# Mutational analysis of a nanobody against a C-type mannose receptor 2-like protein

The target was a C-type mannose receptor 2-like protein from *Plakobranchus ocellatus*, possibly a single domain of it.

Target sequence: METCVRAFSEMRLTKSWHKARDYCQRKKGDLVVIRDSNMTNFTTRLLGNLFNSSFWIGLHNTGILTEDDNRWRWLDENEKALYTHWAEGYPKNVTDYGSEPEQCAWVWNENVSDAYWLSSDCNVKLMYICEKSICKH

Starting nanobody, numbered sequentially along the chain: QVQLVESGGGLVQAGGSLRLSCVVSGSTSSFNTNGWYRQAPGKQRELVAAIIPSIITEYVDSVKGRFTISKDNAKKTVYLQMNSLKPEDTADYFCNLRSLRKSRADVWGQGTQVTVSS

Here is the predicted structure of the unmutated complex.
Amino acid sequence: METCVRAFSEMRLTKSWHKARDYCQRKKGDLVVIRDSNMTNFTTRLLGNLFNSSFWIGLHNTGILTEDDNRWRWLDENEKALYTHWAEGYPKNVTDYGSEPEQCAWVWNENVSDAYWLSSDCNVKLMYICEKSICKH
Amino acid sequence: QVQLVESGGGLVQAGGSLRLSCVVSGSTSSFNTNGWYRQAPGKQRELVAAIIPSIITEYVDSVKGRFTISKDNAKKTVYLQMNSLKPEDTADYFCNLRSLRKSRADVWGQGTQVTVSS
Repeated sequence: METCVRAFSEMRLTKSWHKARDYCQRKKGDLVVIRDSNMTNFTTRLLGNLFNSSFWIGLHNTGILTEDDNRWRWLDENEKALYTHWAEGYPKNVTDYGSEPEQCAWVWNENVSDAYWLSSDCNVKLMYICEKSICKH
Repeated sequence: QVQLVESGGGLVQAGGSLRLSCVVSGSTSSFNTNGWYRQAPGKQRELVAAIIPSIITEYVDSVKGRFTISKDNAKKTVYLQMNSLKPEDTADYFCNLRSLRKSRADVWGQGTQVTVSS
């Protein structure tokens, strides 16, 4: 019988979103995906000793509008972000900043209780969280 | 009780510079974002610049490369350095404190007028 678990690593050297994703992929994973409140709680506990710190997650928006205004997608643009945990005033509206380049999401761990998501230009250098599936027999 | 007092506004010719200051008094422990907003007559208030957690700065496109937001924690003062001013920068400028946790109302200053003549 095969069992698989999700393994998570906080990476403290800062990278732009795309370079952070490339690094996680070279390690046979990707940037973290947060699909529900249980994962928000887990991420908060994972980062518990790194208060007031900021980490890229696997959510981004290319700025291409469709009939559906929500263009935030996890990783390969195949998974729409149904669950979200945005800080107040986020994600920033593309029209607030004119012809915006791609936007990427990051989590901010202020203190002990909750980690909210913010959006920024994908070229900002931040720490990041990688995840990968580890399977054992 | 938190109070914000802006200063540094005034009349300046196009191409000139001004530095706005926002002195913060009282406890700020429940706030994590500093901002400058502006409002021209007949228009809605708009974000100009913000400092959000991790010292990330954000600017509206129309001021990028011309304006710089900064803060001095020792003096409890937030600054907006405005260079290469244009007549369209004419507005009331307000500093602001906010919490990204949606648990507190924003705190606003009274504003300082900036007028840029051509």

All structures and changes in binding described here were computed, and none was checked by experiment.

## 1. S99Y, L100G and K102R

The first design combined S99Y, L100G and K102R in the nanobody's CDR3. S99 had grazed target E88 and K102 had rested against it, while L100 had formed a backbone hydrogen bond with E88 and packed against target A87, W108 and L118.

Predicted affinity decreased relative to the starting nanobody, which remained the current lead. No reliable pose emerged. Glycine removes a hydrophobic side chain and loosens the backbone, which makes L100G a plausible cause, although it was not tested alone.

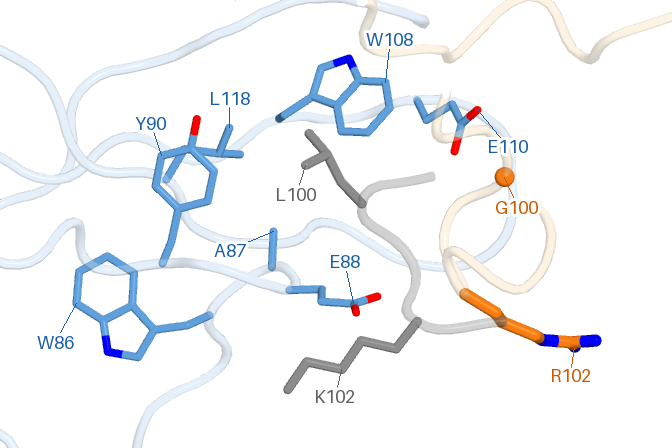
L100G and K102R overlaid on the earlier pose near target E88, W108 and L118, with old side chains in gray, new ones in orange and target residues in blue. These views use one predicted model apiece and draw its polar contacts as dashes; some don't hold up in repeat predictions, and the text doesn't count them.

## 2. R101F and K102N

R101F and K102N also lay in CDR3. R101 had formed a salt bridge with target E110, hydrogen-bonded to S113 and lain against Y116; K102 had touched target E88.

The pair was computed to be unfavorable and was dropped. The binding mode became uncertain, perhaps because two positive charges had been removed beside target glutamates.

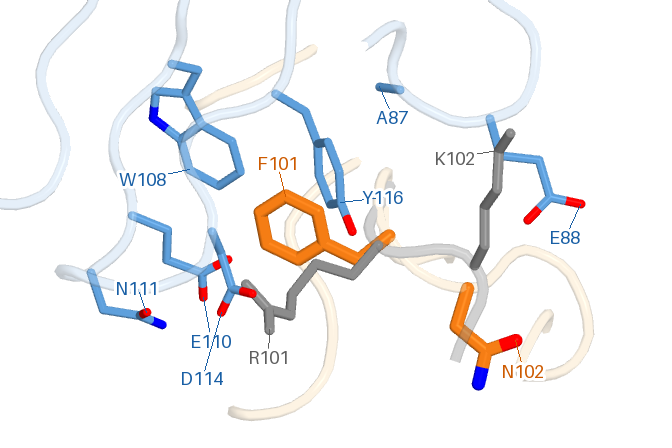
R101F and K102N with target E88, E110, D114 and Y116.

## 3. T33E

T33E placed a carboxylate in CDR1, where threonine had made no persistent contact with the target.

Predicted affinity increased, and this design became the current lead. E33 hydrogen-bonded to target Y90 and formed a salt bridge with K92, taking over both interactions from nanobody E58, which now engaged target S120. Putting an idle position to use probably explained the gain, despite nanobody E46 coming near the like-charged target D96.

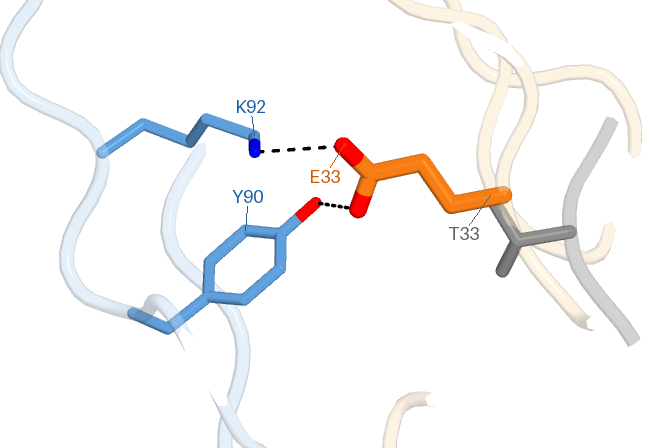
T33E with target Y90 and K92.

## 4. E33G

E33G removed the side chain that had just paired with target Y90 and K92.

Predicted affinity decreased sharply, and glutamate was retained. The variant could not be placed reliably on the target. Since threonine had supported a pose without those contacts, glycine may also have made CDR1 too flexible.

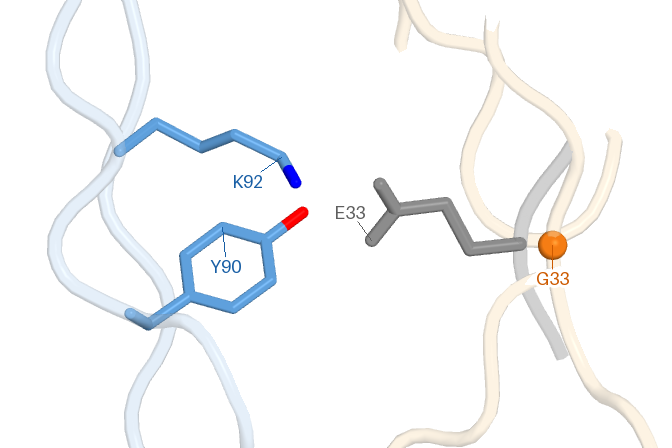
E33G overlaid on the earlier pose beside target Y90 and K92.

## 5. R101K

R101K exchanged one basic residue for another in CDR3. In the current lead, arginine paired with target E110, hydrogen-bonded to the D114 backbone and lay against Y116.

Predicted affinity was essentially unchanged, so arginine stayed. Lysine lost the hydrogen bond but kept the salt bridge and the Y116 contact, suggesting that a positive charge on a long side chain was what mattered.

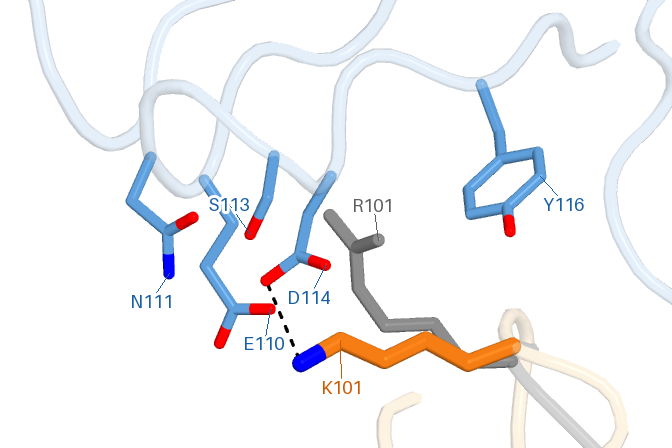
R101K with target E110, D114 and Y116.

## 6. I56V and R104S

I56V shortened a CDR2 residue lying against target W106, V124 and L126, and R104S replaced a CDR3 residue with no lasting target contact.

The combination was computed to be favorable and became the current lead. V56 kept W106 and V124 but no longer reached L126, and S104 remained unengaged. The pose shifted: nanobody F31 settled against target A87, W108 and Y116, while nanobody N32 left W108, the hydrogen bond between the two chains' S54 residues disappeared, and E46 moved away from target D96. Better hydrophobic packing and less repulsion may have helped, but neither mutation could be credited individually.

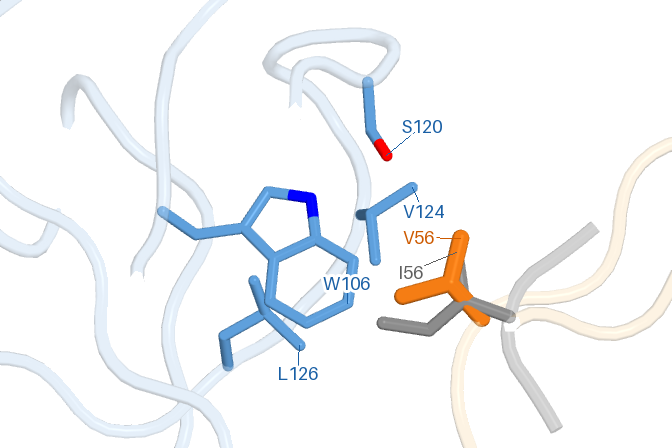
I56V with target W106, V124 and L126.

## 7. S30K and E58R

S30K in CDR1 and E58R in CDR2 introduced two positive charges. S30 had hydrogen-bonded to target E110, and E58 to target Y97.

This design was computed to be strongly unfavorable and was discarded. With no dependable pose, the contacts could not show which mutation was responsible.

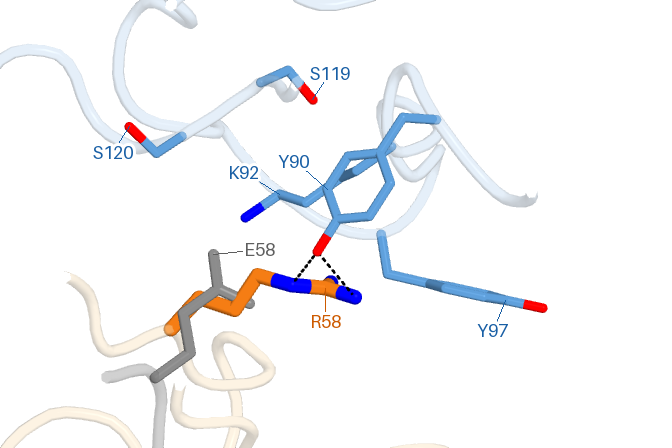
E58R with target Y90, K92 and Y97.

## 8. F31L, E58D and S99L

F31L, E58D and S99L altered one residue in each CDR. F31 had covered target A87, W108, E110, Y116 and L118; E58 had hydrogen-bonded to target Y97; and S99 had only brushed target E88.

The changes were computed to be neutral overall and were not kept. L31 retained W108, Y116 and L118, D58 rested against Y97, and L99 remained peripheral. New hydrogen bonds, from nanobody S29 to target E110 and from S30 to target N52 and W108, may have compensated for the smaller side chain at position 31.

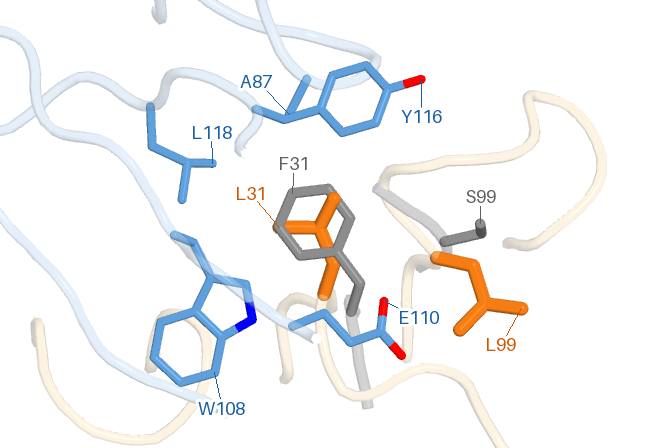
F31L and S99L with target A87, W108, Y116 and L118.

## 9. S30Y, F31W and R98D

S30Y and F31W enlarged adjacent CDR1 residues, and R98D reversed a charge in CDR3. S30 had hydrogen-bonded to target E110, F31 had occupied the surface around target W108 and Y116, and R98 had sat near the like-charged target K92.

A large decrease in predicted affinity left the current lead in place, and no credible pose was obtained. The two larger rings may have overcrowded the surface around W108, although R98D could also have contributed.

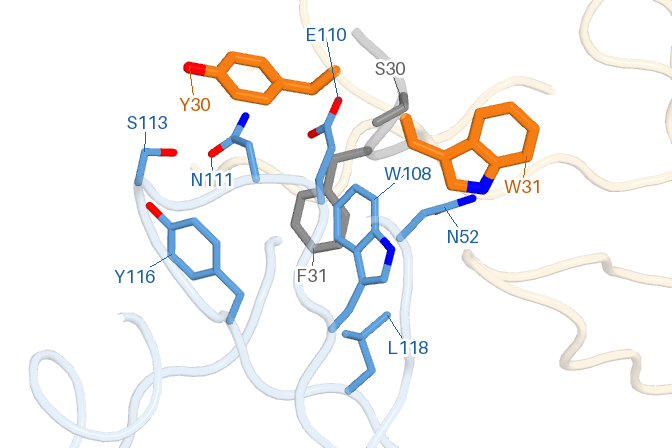
F31W and S30Y with target N52, W108, E110 and Y116.

## 10. S54R and Y59F

S54R and Y59F changed two CDR2 residues that had made only glancing contact, with target W108 and Y97 respectively.

Predicted affinity decreased, and both were dropped. Neither new residue engaged the target steadily. Nanobody I52, I55 and E33 gained contacts, but F31 left target A87 and L118, and P53 left W108. Any harm was therefore probably indirect, arising through neighboring residues.

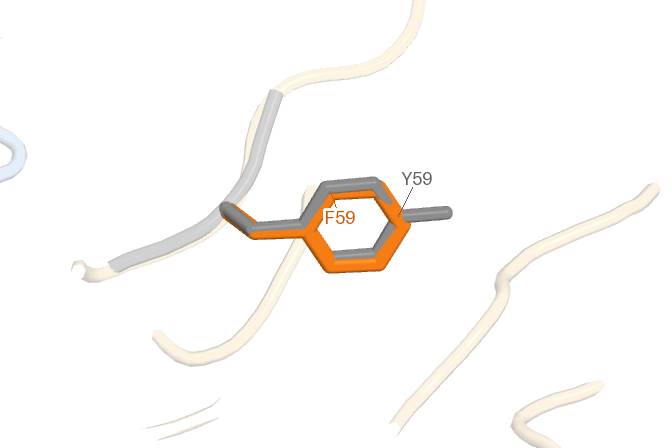
Y59F, with the old binder overlaid on the new pose and no target residue near enough to be drawn.

## 11. F31L, I55V and E58R

This design combined F31L in CDR1 with I55V and E58R in CDR2. F31 had spanned the target surface from A87 to Y116, I55 had packed against target W108, and E58 had hydrogen-bonded to target Y97.

Predicted affinity increased, and all three mutations entered the current lead. L31 kept W108 and Y116, and V55 kept W108. R58 hydrogen-bonded to target Y90, lay against Y97 and formed a salt bridge with E102, a charge pair unavailable to glutamate or aspartate. As in design 8, nanobody S30 gained hydrogen bonds to target N52 and W108. Because F31L had appeared there without net benefit, R58 was a plausible source of the gain, though it was not isolated.

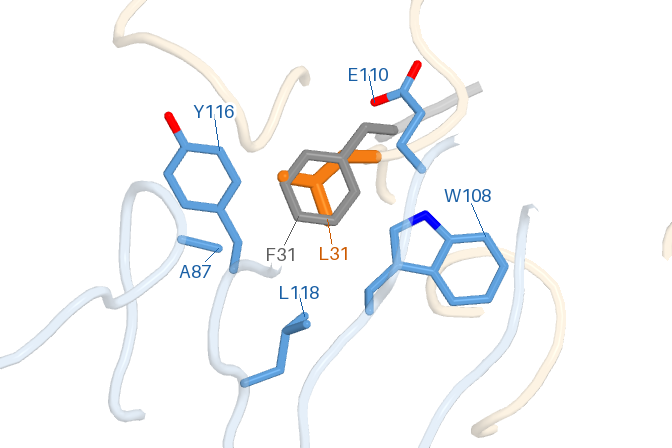
F31L with target W108, Y116 and L118.

## 12. S30K

S30K was next made alone. The CDR1 serine had hydrogen-bonded to target N52, W108 and E110, with further backbone bonding and packing at E110.

The mutation was computed to be unfavorable, and serine was retained. Lysine kept the backbone bond and the packing but lost the other three hydrogen bonds, and it formed no salt bridge with E110. The site appeared to suit a small hydroxyl side chain, which might partly explain designs 7 and 9.

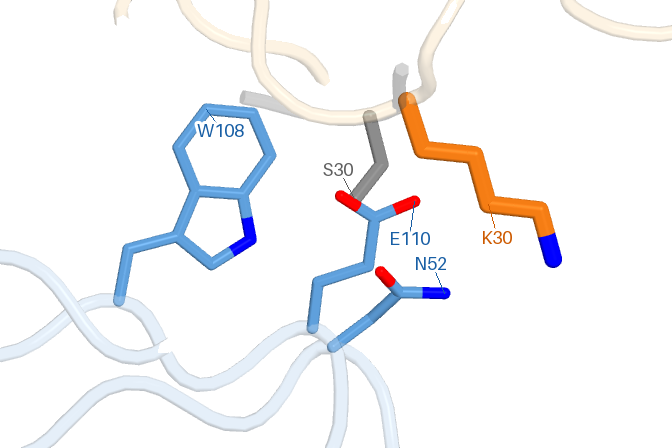
S30K with target N52, W108 and E110.

## 13. P53M and R58Y

P53M and R58Y both lay in CDR2. P53 had packed against target W106 and W108, and R58 had engaged target Y90, Y97 and E102.

Predicted affinity decreased, so the current lead stood. M53 additionally reached target L118, and Y58 lay against target D96 and Y97 and hydrogen-bonded to their backbone. However, the E102 salt bridge and Y90 hydrogen bond were gone, as were several hydrogen bonds from nanobody S30. These polar losses probably outweighed the added packing.

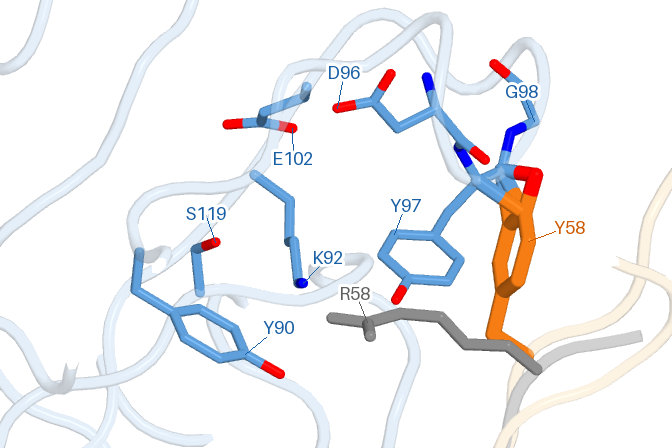
R58Y with target Y90, D96, Y97 and E102.

## 14. E33I, P53V and S103G

E33I, P53V and S103G spanned the three CDRs. E33 by now hydrogen-bonded to target Y97, P53 lay against target W106 and W108, and S103 touched target E88.

Predicted affinity barely moved, and the design was not adopted. V53 retained both tryptophans, and nanobody V55 gained contact with W106. I33 only grazed target Y90, G103 made no steady contact, and R58 lost its hydrogen bond to Y90. Gains and losses may have cancelled.

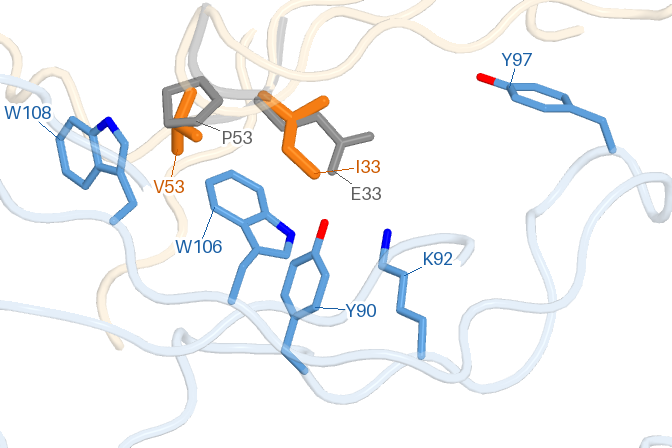
P53V and E33I with target Y90, Y97, W106 and W108.

## 15. P53V

P53V was then made by itself, at the CDR2 position facing target W106 and W108.

It was computed to be favorable and joined the current lead. Valine again contacted both tryptophans, and nanobody V55 again reached W106, although S30 lost some interactions with target W108 and E110. Releasing proline's backbone constraint may have let the loop fit the aromatic surface more closely. The result also implied that E33I and S103G together had offset this benefit in design 14.

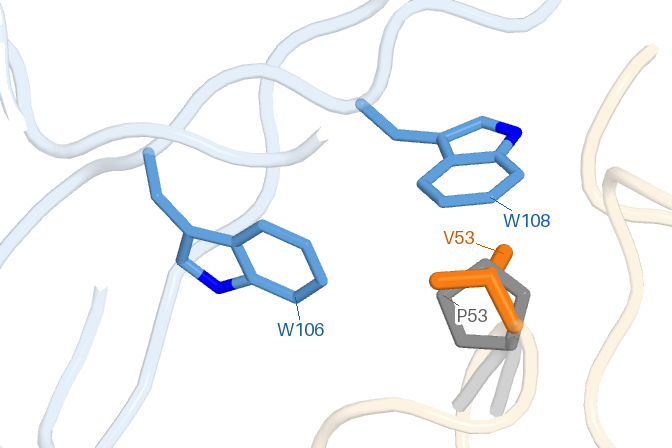
P53V with target W106 and W108.

## 16. L31I, V56T and L100P

L31I, V56T and L100P replaced one hydrophobic residue in each CDR. L31 had packed against target W108 and Y116, and V56 against target W106 and V124. L100 had touched target Y90 and formed a backbone hydrogen bond with E88.

Predicted affinity decreased markedly, and the mutations were rejected. I31 lost Y116, T56 exchanged W106 for target S120, and P100 only skimmed target A87 and E88. Nanobody R58 also lost its salt bridge with target E102, although E33 regained one with K92. Proline has no amide hydrogen to donate, which may explain the lost backbone bond, but the damage could have been shared among all three mutations.

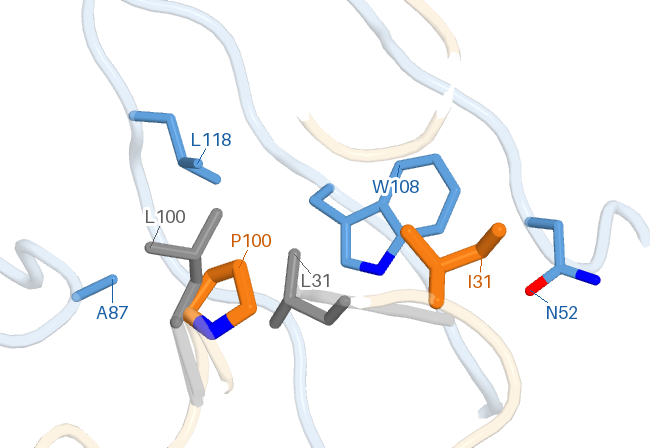
L31I and L100P near target A87, W108 and L118, with the old binder overlaid on the new pose.

## The final design and the target's preferences

Design 15 was the best overall, carrying F31L, T33E, P53V, I55V, I56V, E58R and R104S. Its predicted affinity was far greater than that of the starting nanobody, and its interface was modelled with moderate confidence.

Final sequence: QVQLVESGGGLVQAGGSLRLSCVVSGSTSSLNENGWYRQAPGKQRELVAAIIVSVVTRYVDSVKGRFTISKDNAKKTVYLQMNSLKPEDTADYFCNLRSLRKSSADVWGQGTQVTVSS

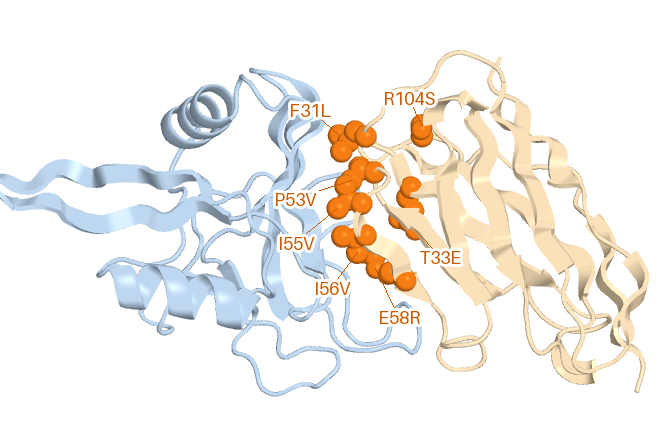
The final complex, with the target in pale blue, the nanobody in pale orange and the side chains that differ from the start as orange spheres.

The predictions favored compact hydrophobic side chains over target W106, W108, Y116 and V124, supplied by nanobody L31, I52, V53, V55 and V56. Around this core they favored a small hydroxyl residue at position 30 beside target E110, arginine at 58 reaching target Y90, Y97 and E102, and a basic residue at 101 facing E110 and D114. Leucine at 100 maintained the backbone hydrogen bond with target E88, and framework L47 and K64 contacted target Y97 and E100. Glutamate at 33 was favored over threonine and glycine, although it held no steady contact in the final model.

The clearest mutations to avoid were lysine at 30 and glycine at 33, each computed to be unfavorable alone. On the weaker evidence of combined mutations, the predictions also disfavored bulkier aromatics at 30 and 31, glycine or proline at 100, and loss of the positive charge at 58 or 101.